# Tuning a helical minibinder against tetratricopeptide repeat protein 36

A tyrosine, with its broad ring and polar tip, stood near one end of the binding site on mouse tetratricopeptide repeat protein 36. Beyond it ran a helix rich in leucine and methionine, and charged residues flanked this oily stretch. All structures and binding effects described here came from computational prediction, not from laboratory measurement.

Target sequence: MGTPNDQAVLQAIFNPDTPFGDVVGLDLEEAEEGDEDGVFPQAQLEHSKALELQGVRAAEAGDLHTALEKFGQAISLLPDRASAYNNRAQARRLQGDVAGALEDLERAVTLSGGRGRAARQSFVQSGLLARFQGRDDDARRDFEKAARLGSPFARRQLVLLNPYAALCNRMLADMMGQLRAPSNGR

Starting binder sequence: PSLEEIIERFFREANPIFERASSLPPADLTPGVEEEIRRAFNKAFLDFQDALQDEGYSEEEIKQILISLPGRPHLAPLLRAFLRELAEFLRKLP

Backbone model:
Amino acid sequence: MGTPNDQAVLQAIFNPDTPFGDVVGLDLEEAEEGDEDGVFPQAQLEHSKALELQGVRAAEAGDLHTALEKFGQAISLLPDRASAYNNRAQARRLQGDVAGALEDLERAVTLSGGRGRAARQSFVQSGLLARFQGRDDDARRDFEKAARLGSPFARRQLVLLNPYAALCNRMLADMMGQLRAPSNGR
Amino acid sequence: PSLEEIIERFFREANPIFERASSLPPADLTPGVEEEIRRAFNKAFLDFQDALQDEGYSEEEIKQILISLPGRPHLAPLLRAFLRELAEFLRKLP
């Protein structure tokens, strides 16, 4: 589990109404989720979102069985809506079903066409799973996709996974400090 | 793309970043500007390393390429100094 950053990302992933990938939420377009949802009938969309919220609340209470049931119901109602697959993947991971989680994330990427908020969330989750399994090349690939879709979290993960980039960032911080000093020549 | 083309692209992307950093008065190097510079360099550096990996260079080969960069032409003075420091760090690794 590890760092506070890892915990904060897990919390953001479980919140279906919160933009994915950024702990602070400023770089994600939460207000425009309706564009991806505009192809679904309104009554079914409202019902599926309510089921997802119930699942998230159950997972937050530690009841992964109820969470999986609710996410499954949301999927049955709108099987082409990627959001519920991302949520079920998180619950499956917490239950220890990594293979099922990856299957759901792959489905969410397919349904979103590899674009938009839903795919961005899928790539972050997939990258985290790969990192926890020691599959660093797969993790970098997934985080690269999420970063291209605007995930500041994924961009930070790419730096942490790349030892040369991490070194360069420490050196940049030192250089910036020197440039702020009274001396000239930089 | 050849190794030379990959390196030239990296310098073309990184030189303006370091020229900007060196030309700003200290008071203008705000946290926001620093973040912009860091973000731009991270992108340029990750793109450079991705290009090297895509061409099949090993981790040791990439390390040696990085060590070689400060000796190459067409570097902004601050970027050359930065790359020289990086090379020194890399030479000390086992």

In the starting model, the 94-residue binder gathered hydrophobic side chains around target Tyr164 and along its helix. Each round made substitutions in the best binder so far, called the reference, and was judged against it.

## Round 1: Asn42→His and Asp50→Arg

Carrying Asn42→His and Asp50→Arg, the binder was predicted to attach less firmly. Binder Asn42 had hydrogen-bonded to target Asn169, whereas histidine lay against target Arg140. Arg50 replaced a like-charge encounter with target Glu144 by a salt bridge to target Asp137. The new pairings may not have repaid the lost hydrogen bond, and the starting design remained the reference.

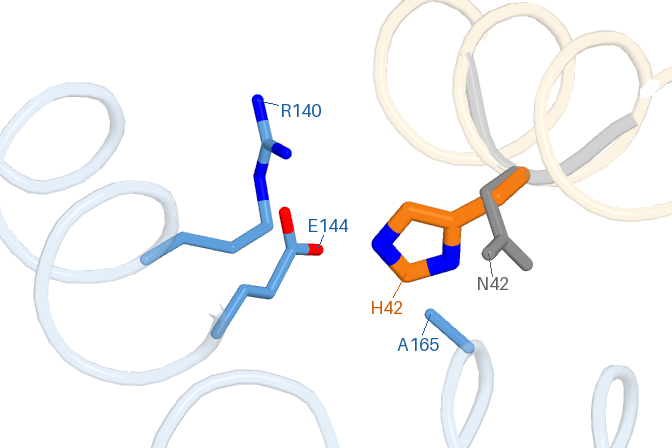
Asn42→His near target Arg140, Glu144 and Ala165, with the old binder overlaid on the new pose (old side chain gray, new orange, target residues blue). Throughout, dashed lines are the polar contacts of just the one model drawn; the text follows the consensus of the predictions, so the two can differ.

## Round 2: Glu34→Ala and Leu66→Ile

With Glu34→Ala and Leu66→Ile made, the binder was expected to bind worse. Binder Glu34 had touched target Met176 and formed a salt bridge with Arg180, while binder Leu66 had met target Tyr164. Alanine cannot make that bridge, but the variant could not be placed reliably, so the cause stayed uncertain. Neither substitution was kept.

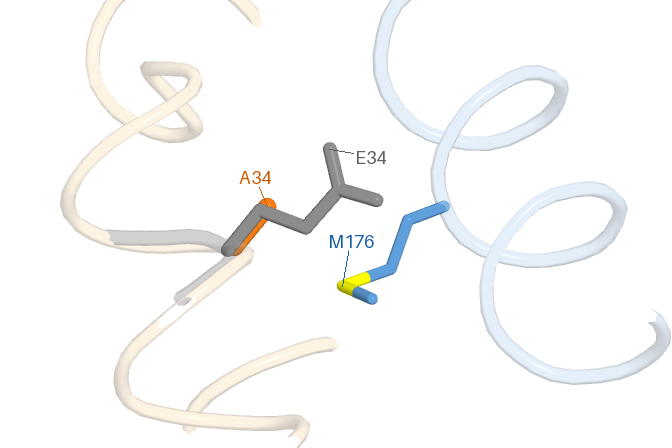
Glu34→Ala near target Met176, with the old binder overlaid on the new pose.

## Round 3: Arg38→Gln and Glu59→Met

Arg38→Gln and Glu59→Met were tried, and modelled binding rose slightly. Binder position 38 shifted its contact from target Asn169 to Leu172. Glu59, on the binder's third helix, had only grazed target Tyr164; methionine rested against it and added a backbone hydrogen bond. A flexible, nonpolar side chain suits an aromatic neighbor, although either substitution could have supplied the gain. This variant became the reference.

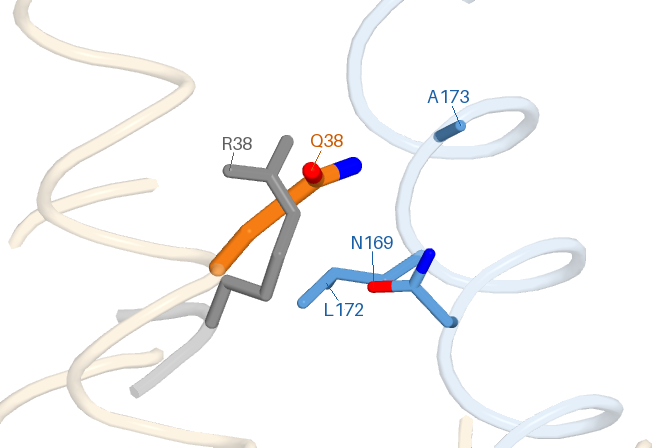
Arg38→Gln beside target Asn169, Leu172 and Ala173.

## Round 4: Phe18→Leu and Pro26→Asn

For the variant with Phe18→Leu and Pro26→Asn, predicted binding deteriorated sharply. Phe18, on the binder's first helix, had covered target Leu172 and Met175, and Pro26, in the following loop, had leaned on target Arg180. A smaller side chain and a looser loop might both cost support, but no trustworthy pose emerged to show this. The pair was dropped.

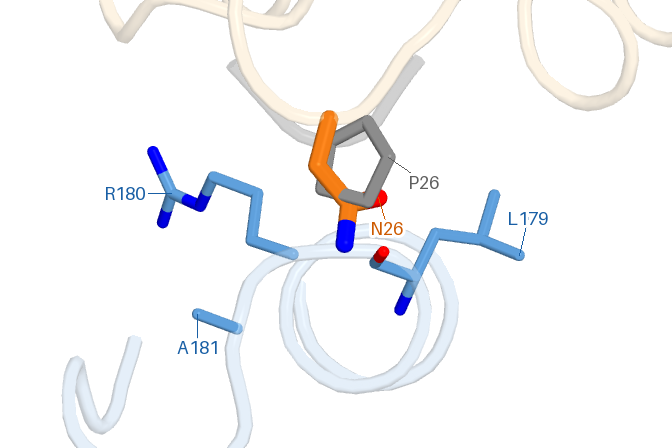
Pro26→Asn near target Leu179, Arg180 and Ala181, with the old binder overlaid on the new pose.

## Round 5: Pro31→Glu

Carrying Pro31→Glu, the binder was predicted to attach about as firmly as before. Both side chains, early in the binder's second helix, merely brushed target Arg180. An opposite charge nearby apparently offered little without a salt bridge, and the reference stood.

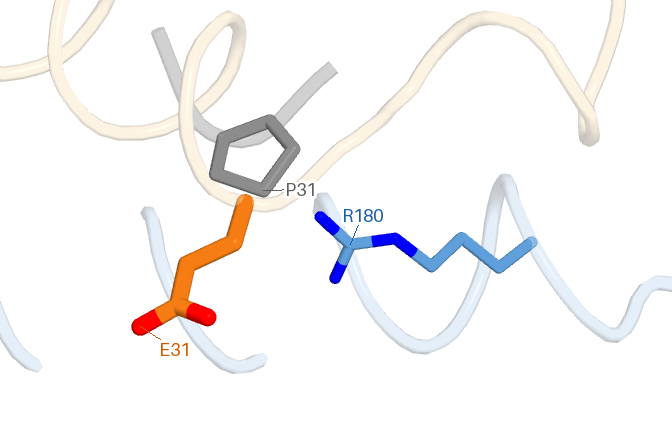
Pro31→Glu beside target Arg180.

## Round 6: Leu46→Val and Asp50→Ser

Once Leu46→Val and Asp50→Ser were made, computed binding worsened. Binder Leu46 had contacted hydrophobic target Leu158, but the shorter valine met charged Arg140 and Glu144 instead. Binder Ser50 hydrogen-bonded to those same residues, giving up the salt bridge to target Arg148 that Asp50 made in this reference. The lost contacts plausibly outweighed relief from repulsion by Glu144, and both substitutions were discarded.

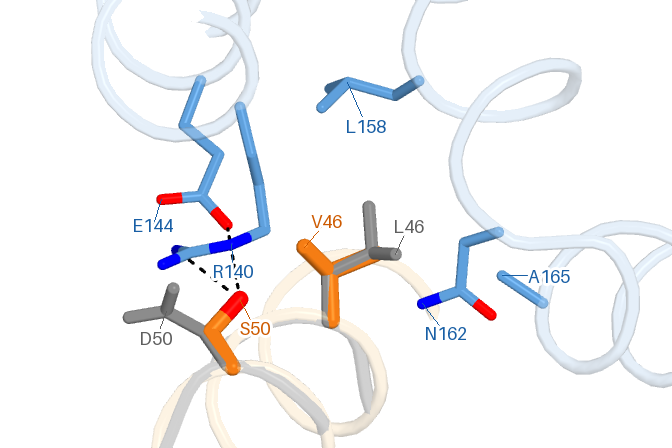
Leu46→Val and Asp50→Ser near target Arg140, Glu144, Leu158, Asn162 and Ala165, with the old binder overlaid on the new pose.

## Round 7: Arg39→Asp and Asp50→Phe

Arg39→Asp and Asp50→Phe were tried, and binding rose greatly, according to the model. Binder Phe50 spread across target Glu144, Ala147 and Arg148. This suggested that the patch, despite its charges, welcomed a ring against its side-chain carbons. Binder position 39 went from no lasting contact to a faint one with target Arg156. The contacts pointed to Phe50, though its effect was not isolated, and both substitutions entered the reference.

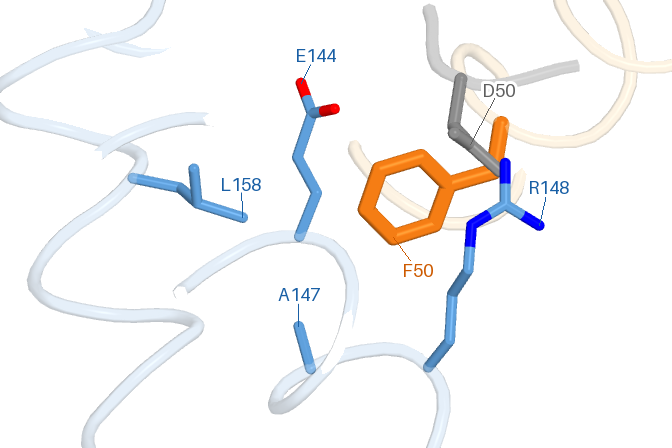
Asp50→Phe beside target Glu144, Ala147, Arg148 and Leu158.

## Round 8: Gln38→Ile and Phe50→Glu

For the variant with Gln38→Ile and Phe50→Glu, binding was expected to deteriorate. Binder Ile38 touched target Leu172 and Ala173 but could not keep glutamine's hydrogen bond to the backbone of target Asn169. Glu50 found no stable partner where the ring had been, and binder Asp54 lost its salt bridge to target Arg148. Any of these losses could have mattered. The reference was unchanged.

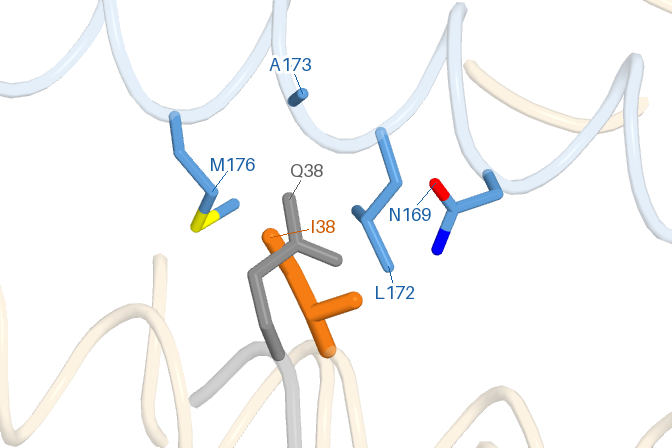
Gln38→Ile beside target Asn169, Leu172, Ala173 and Met176.

## Round 9: Leu46→Phe

Carrying Leu46→Phe, the binder was predicted to attach more firmly. The ring preserved leucine's contacts with target Arg155 and Leu158 and also reached Asn162 and Ala165. Fuller coverage here seemed to outweigh the withdrawal of binder Ile62 and Leu66 from target Tyr164. Phe46 was carried forward.

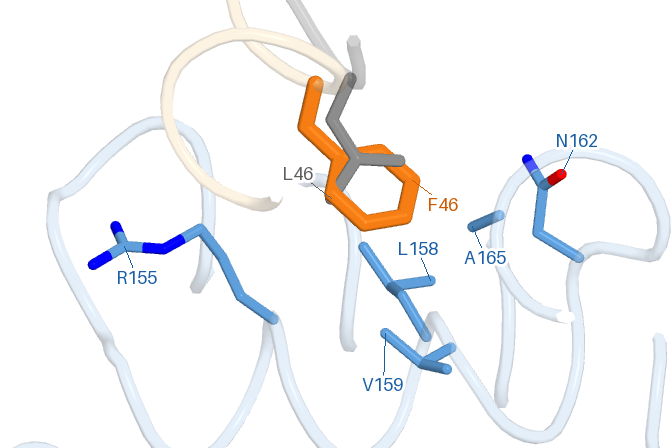
Leu46→Phe beside target Arg155, Leu158, Val159, Asn162 and Ala165.

## Round 10: Ala21→Leu and Pro31→Glu

With Ala21→Leu and Pro31→Glu made, the binder was expected to bind about equally well. Binder Leu21 reached target Met176 and Leu179, where alanine had hardly met the surface, and Glu31 held no contact. Meanwhile, binder Leu29 slipped off target Leu179 and Arg180, so gains and losses may have cancelled. Neither substitution was retained.

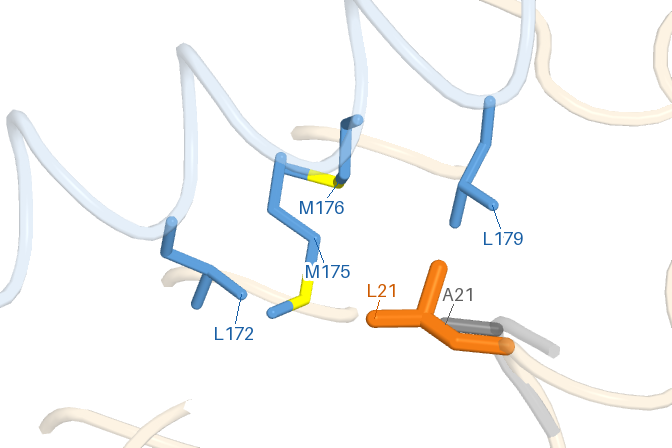
Ala21→Leu beside target Leu172, Met175, Met176 and Leu179.

## Round 11: Phe46→Val and Asp54→Arg

Phe46→Val and Asp54→Arg were tried, and modelled binding dropped steeply. Valine touched target Leu158 and Val159 but surrendered Arg155, Asn162 and Ala165. Reversing the charge at binder position 54 removed the salt bridge to target Arg148 and left no steady contact. Both changes plausibly hurt, and the reference stayed.

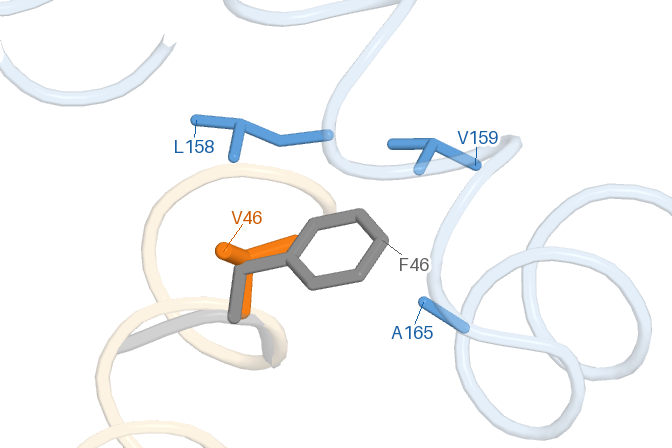
Phe46→Val near target Leu158, Val159 and Ala165, with the old binder overlaid on the new pose.

## Round 12: Lys63→Ile and Leu86→Ile

For the variant with Lys63→Ile and Leu86→Ile, predicted binding remained essentially unchanged. Binder position 63 still lay against target Tyr164, and position 86, on the fourth helix, still met target Leu167, Cys168 and Met171. Isoleucine apparently offered a comparable nonpolar surface at both sites. The pair was not adopted.

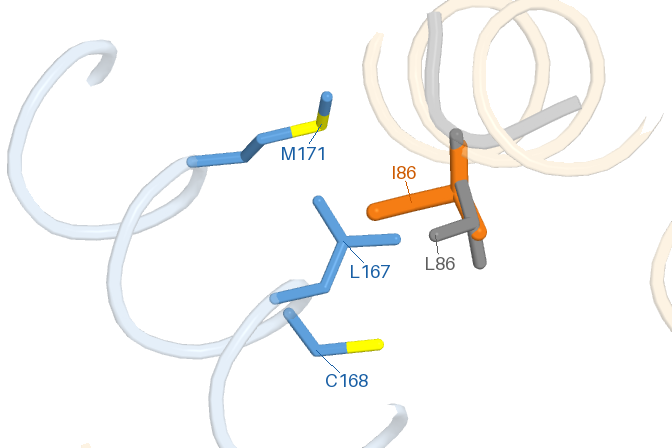
Leu86→Ile beside target Leu167, Cys168 and Met171.

## Round 13: Asp54→Trp

Carrying Asp54→Trp, the binder was predicted to attach far less firmly. Tryptophan rested on target Arg148 but could not pair with its charge, and the hydrogen bond from binder Asn42 to target Asn169 also vanished. This single substitution suggested that position 54 needed aspartate's charge, its small size, or both. The reference kept Asp54.

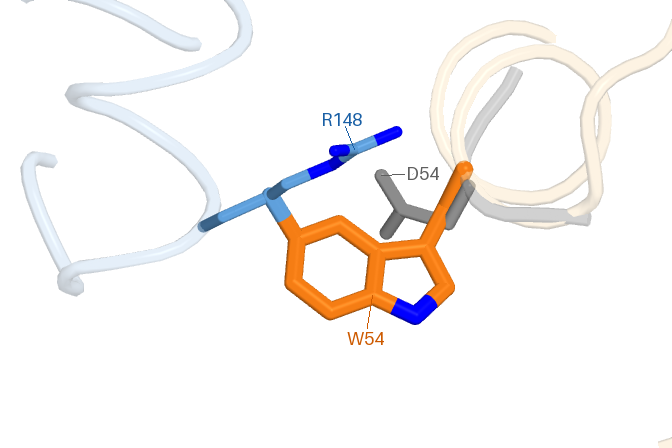
Asp54→Trp near target Arg148, with the old binder overlaid on the new pose.

## Round 14: Leu86→Ser and Leu90→Phe

Once Leu86→Ser and Leu90→Phe were made, the binder was expected to bind better. Binder Leu90 had touched target Tyr164, and phenylalanine extended that contact to Leu167 and Cys168. Ser86 largely withdrew from the surface leucine had covered, while binder Phe82 gained target Met175. Serine may have made room for the ring, though neither substitution was tested alone. Both were kept.

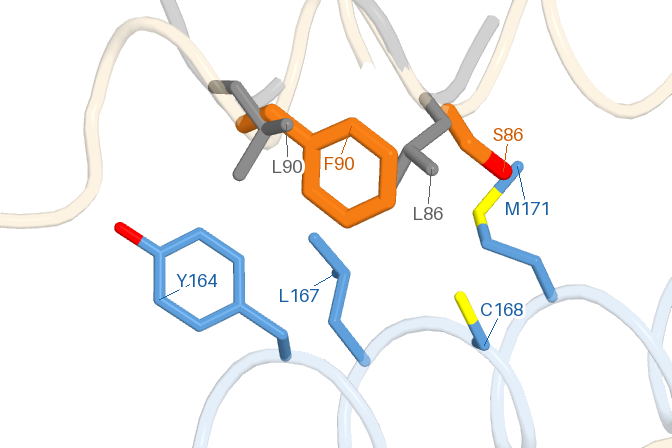
Leu90→Phe and Leu86→Ser beside target Tyr164, Leu167, Cys168 and Met171.

## The resulting binder

The round 14 variant ranked best overall, with predicted binding far better than the start. It carried Arg38→Gln, Arg39→Asp, Leu46→Phe, Asp50→Phe, Glu59→Met, Leu86→Ser and Leu90→Phe.

Final binder sequence: PSLEEIIERFFREANPIFERASSLPPADLTPGVEEEIQDAFNKAFFDFQFALQDEGYSMEEIKQILISLPGRPHLAPLLRAFLRESAEFFRKLP

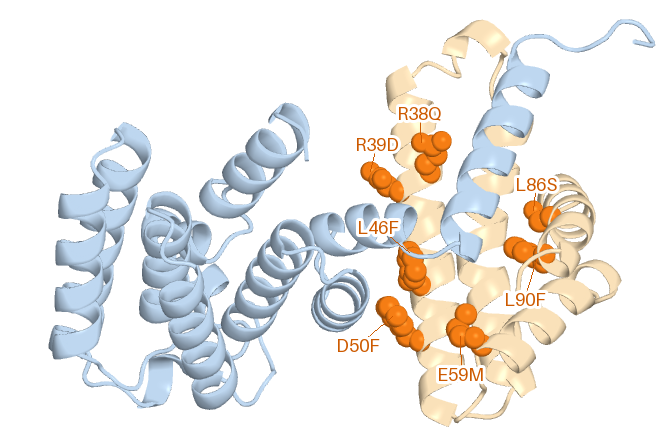
The whole final complex, with the target pale blue, the binder pale orange and side chains that differ from the start as orange spheres.

## What this target wants from a binder

The predictions favored broad hydrophobic coverage of the target helix from Tyr164 to Leu179, supplied by binder Phe18, Leu29, Phe41, Phe45, Phe82 and Phe89, with Met59 and Lys63 beside the tyrosine. They also favored phenylalanine at binder positions 46, 50 and 90. Only Phe46 was tested alone; Phe50 came with Asp39, and Phe90 with Ser86.

The favored designs kept specific polar partners too: binder Asp54 for target Arg148, binder Glu34 for target Arg180, and the binder amides Asn42 and Gln49 for target Asn169 and Asn162, respectively. The evidence was clearest for a small acid at position 54.

The predictions disfavored tryptophan or arginine at binder position 54, valine at 46, polar replacements at 50, and variants that disturbed Phe18 and Pro26, Glu34 or Asn42, though most of this evidence came from paired substitutions. Extra bulk at 21 or charge at 31 brought no predicted benefit. Rings were favored where they widened the contact, but not where the interface appeared to depend on a charge pair.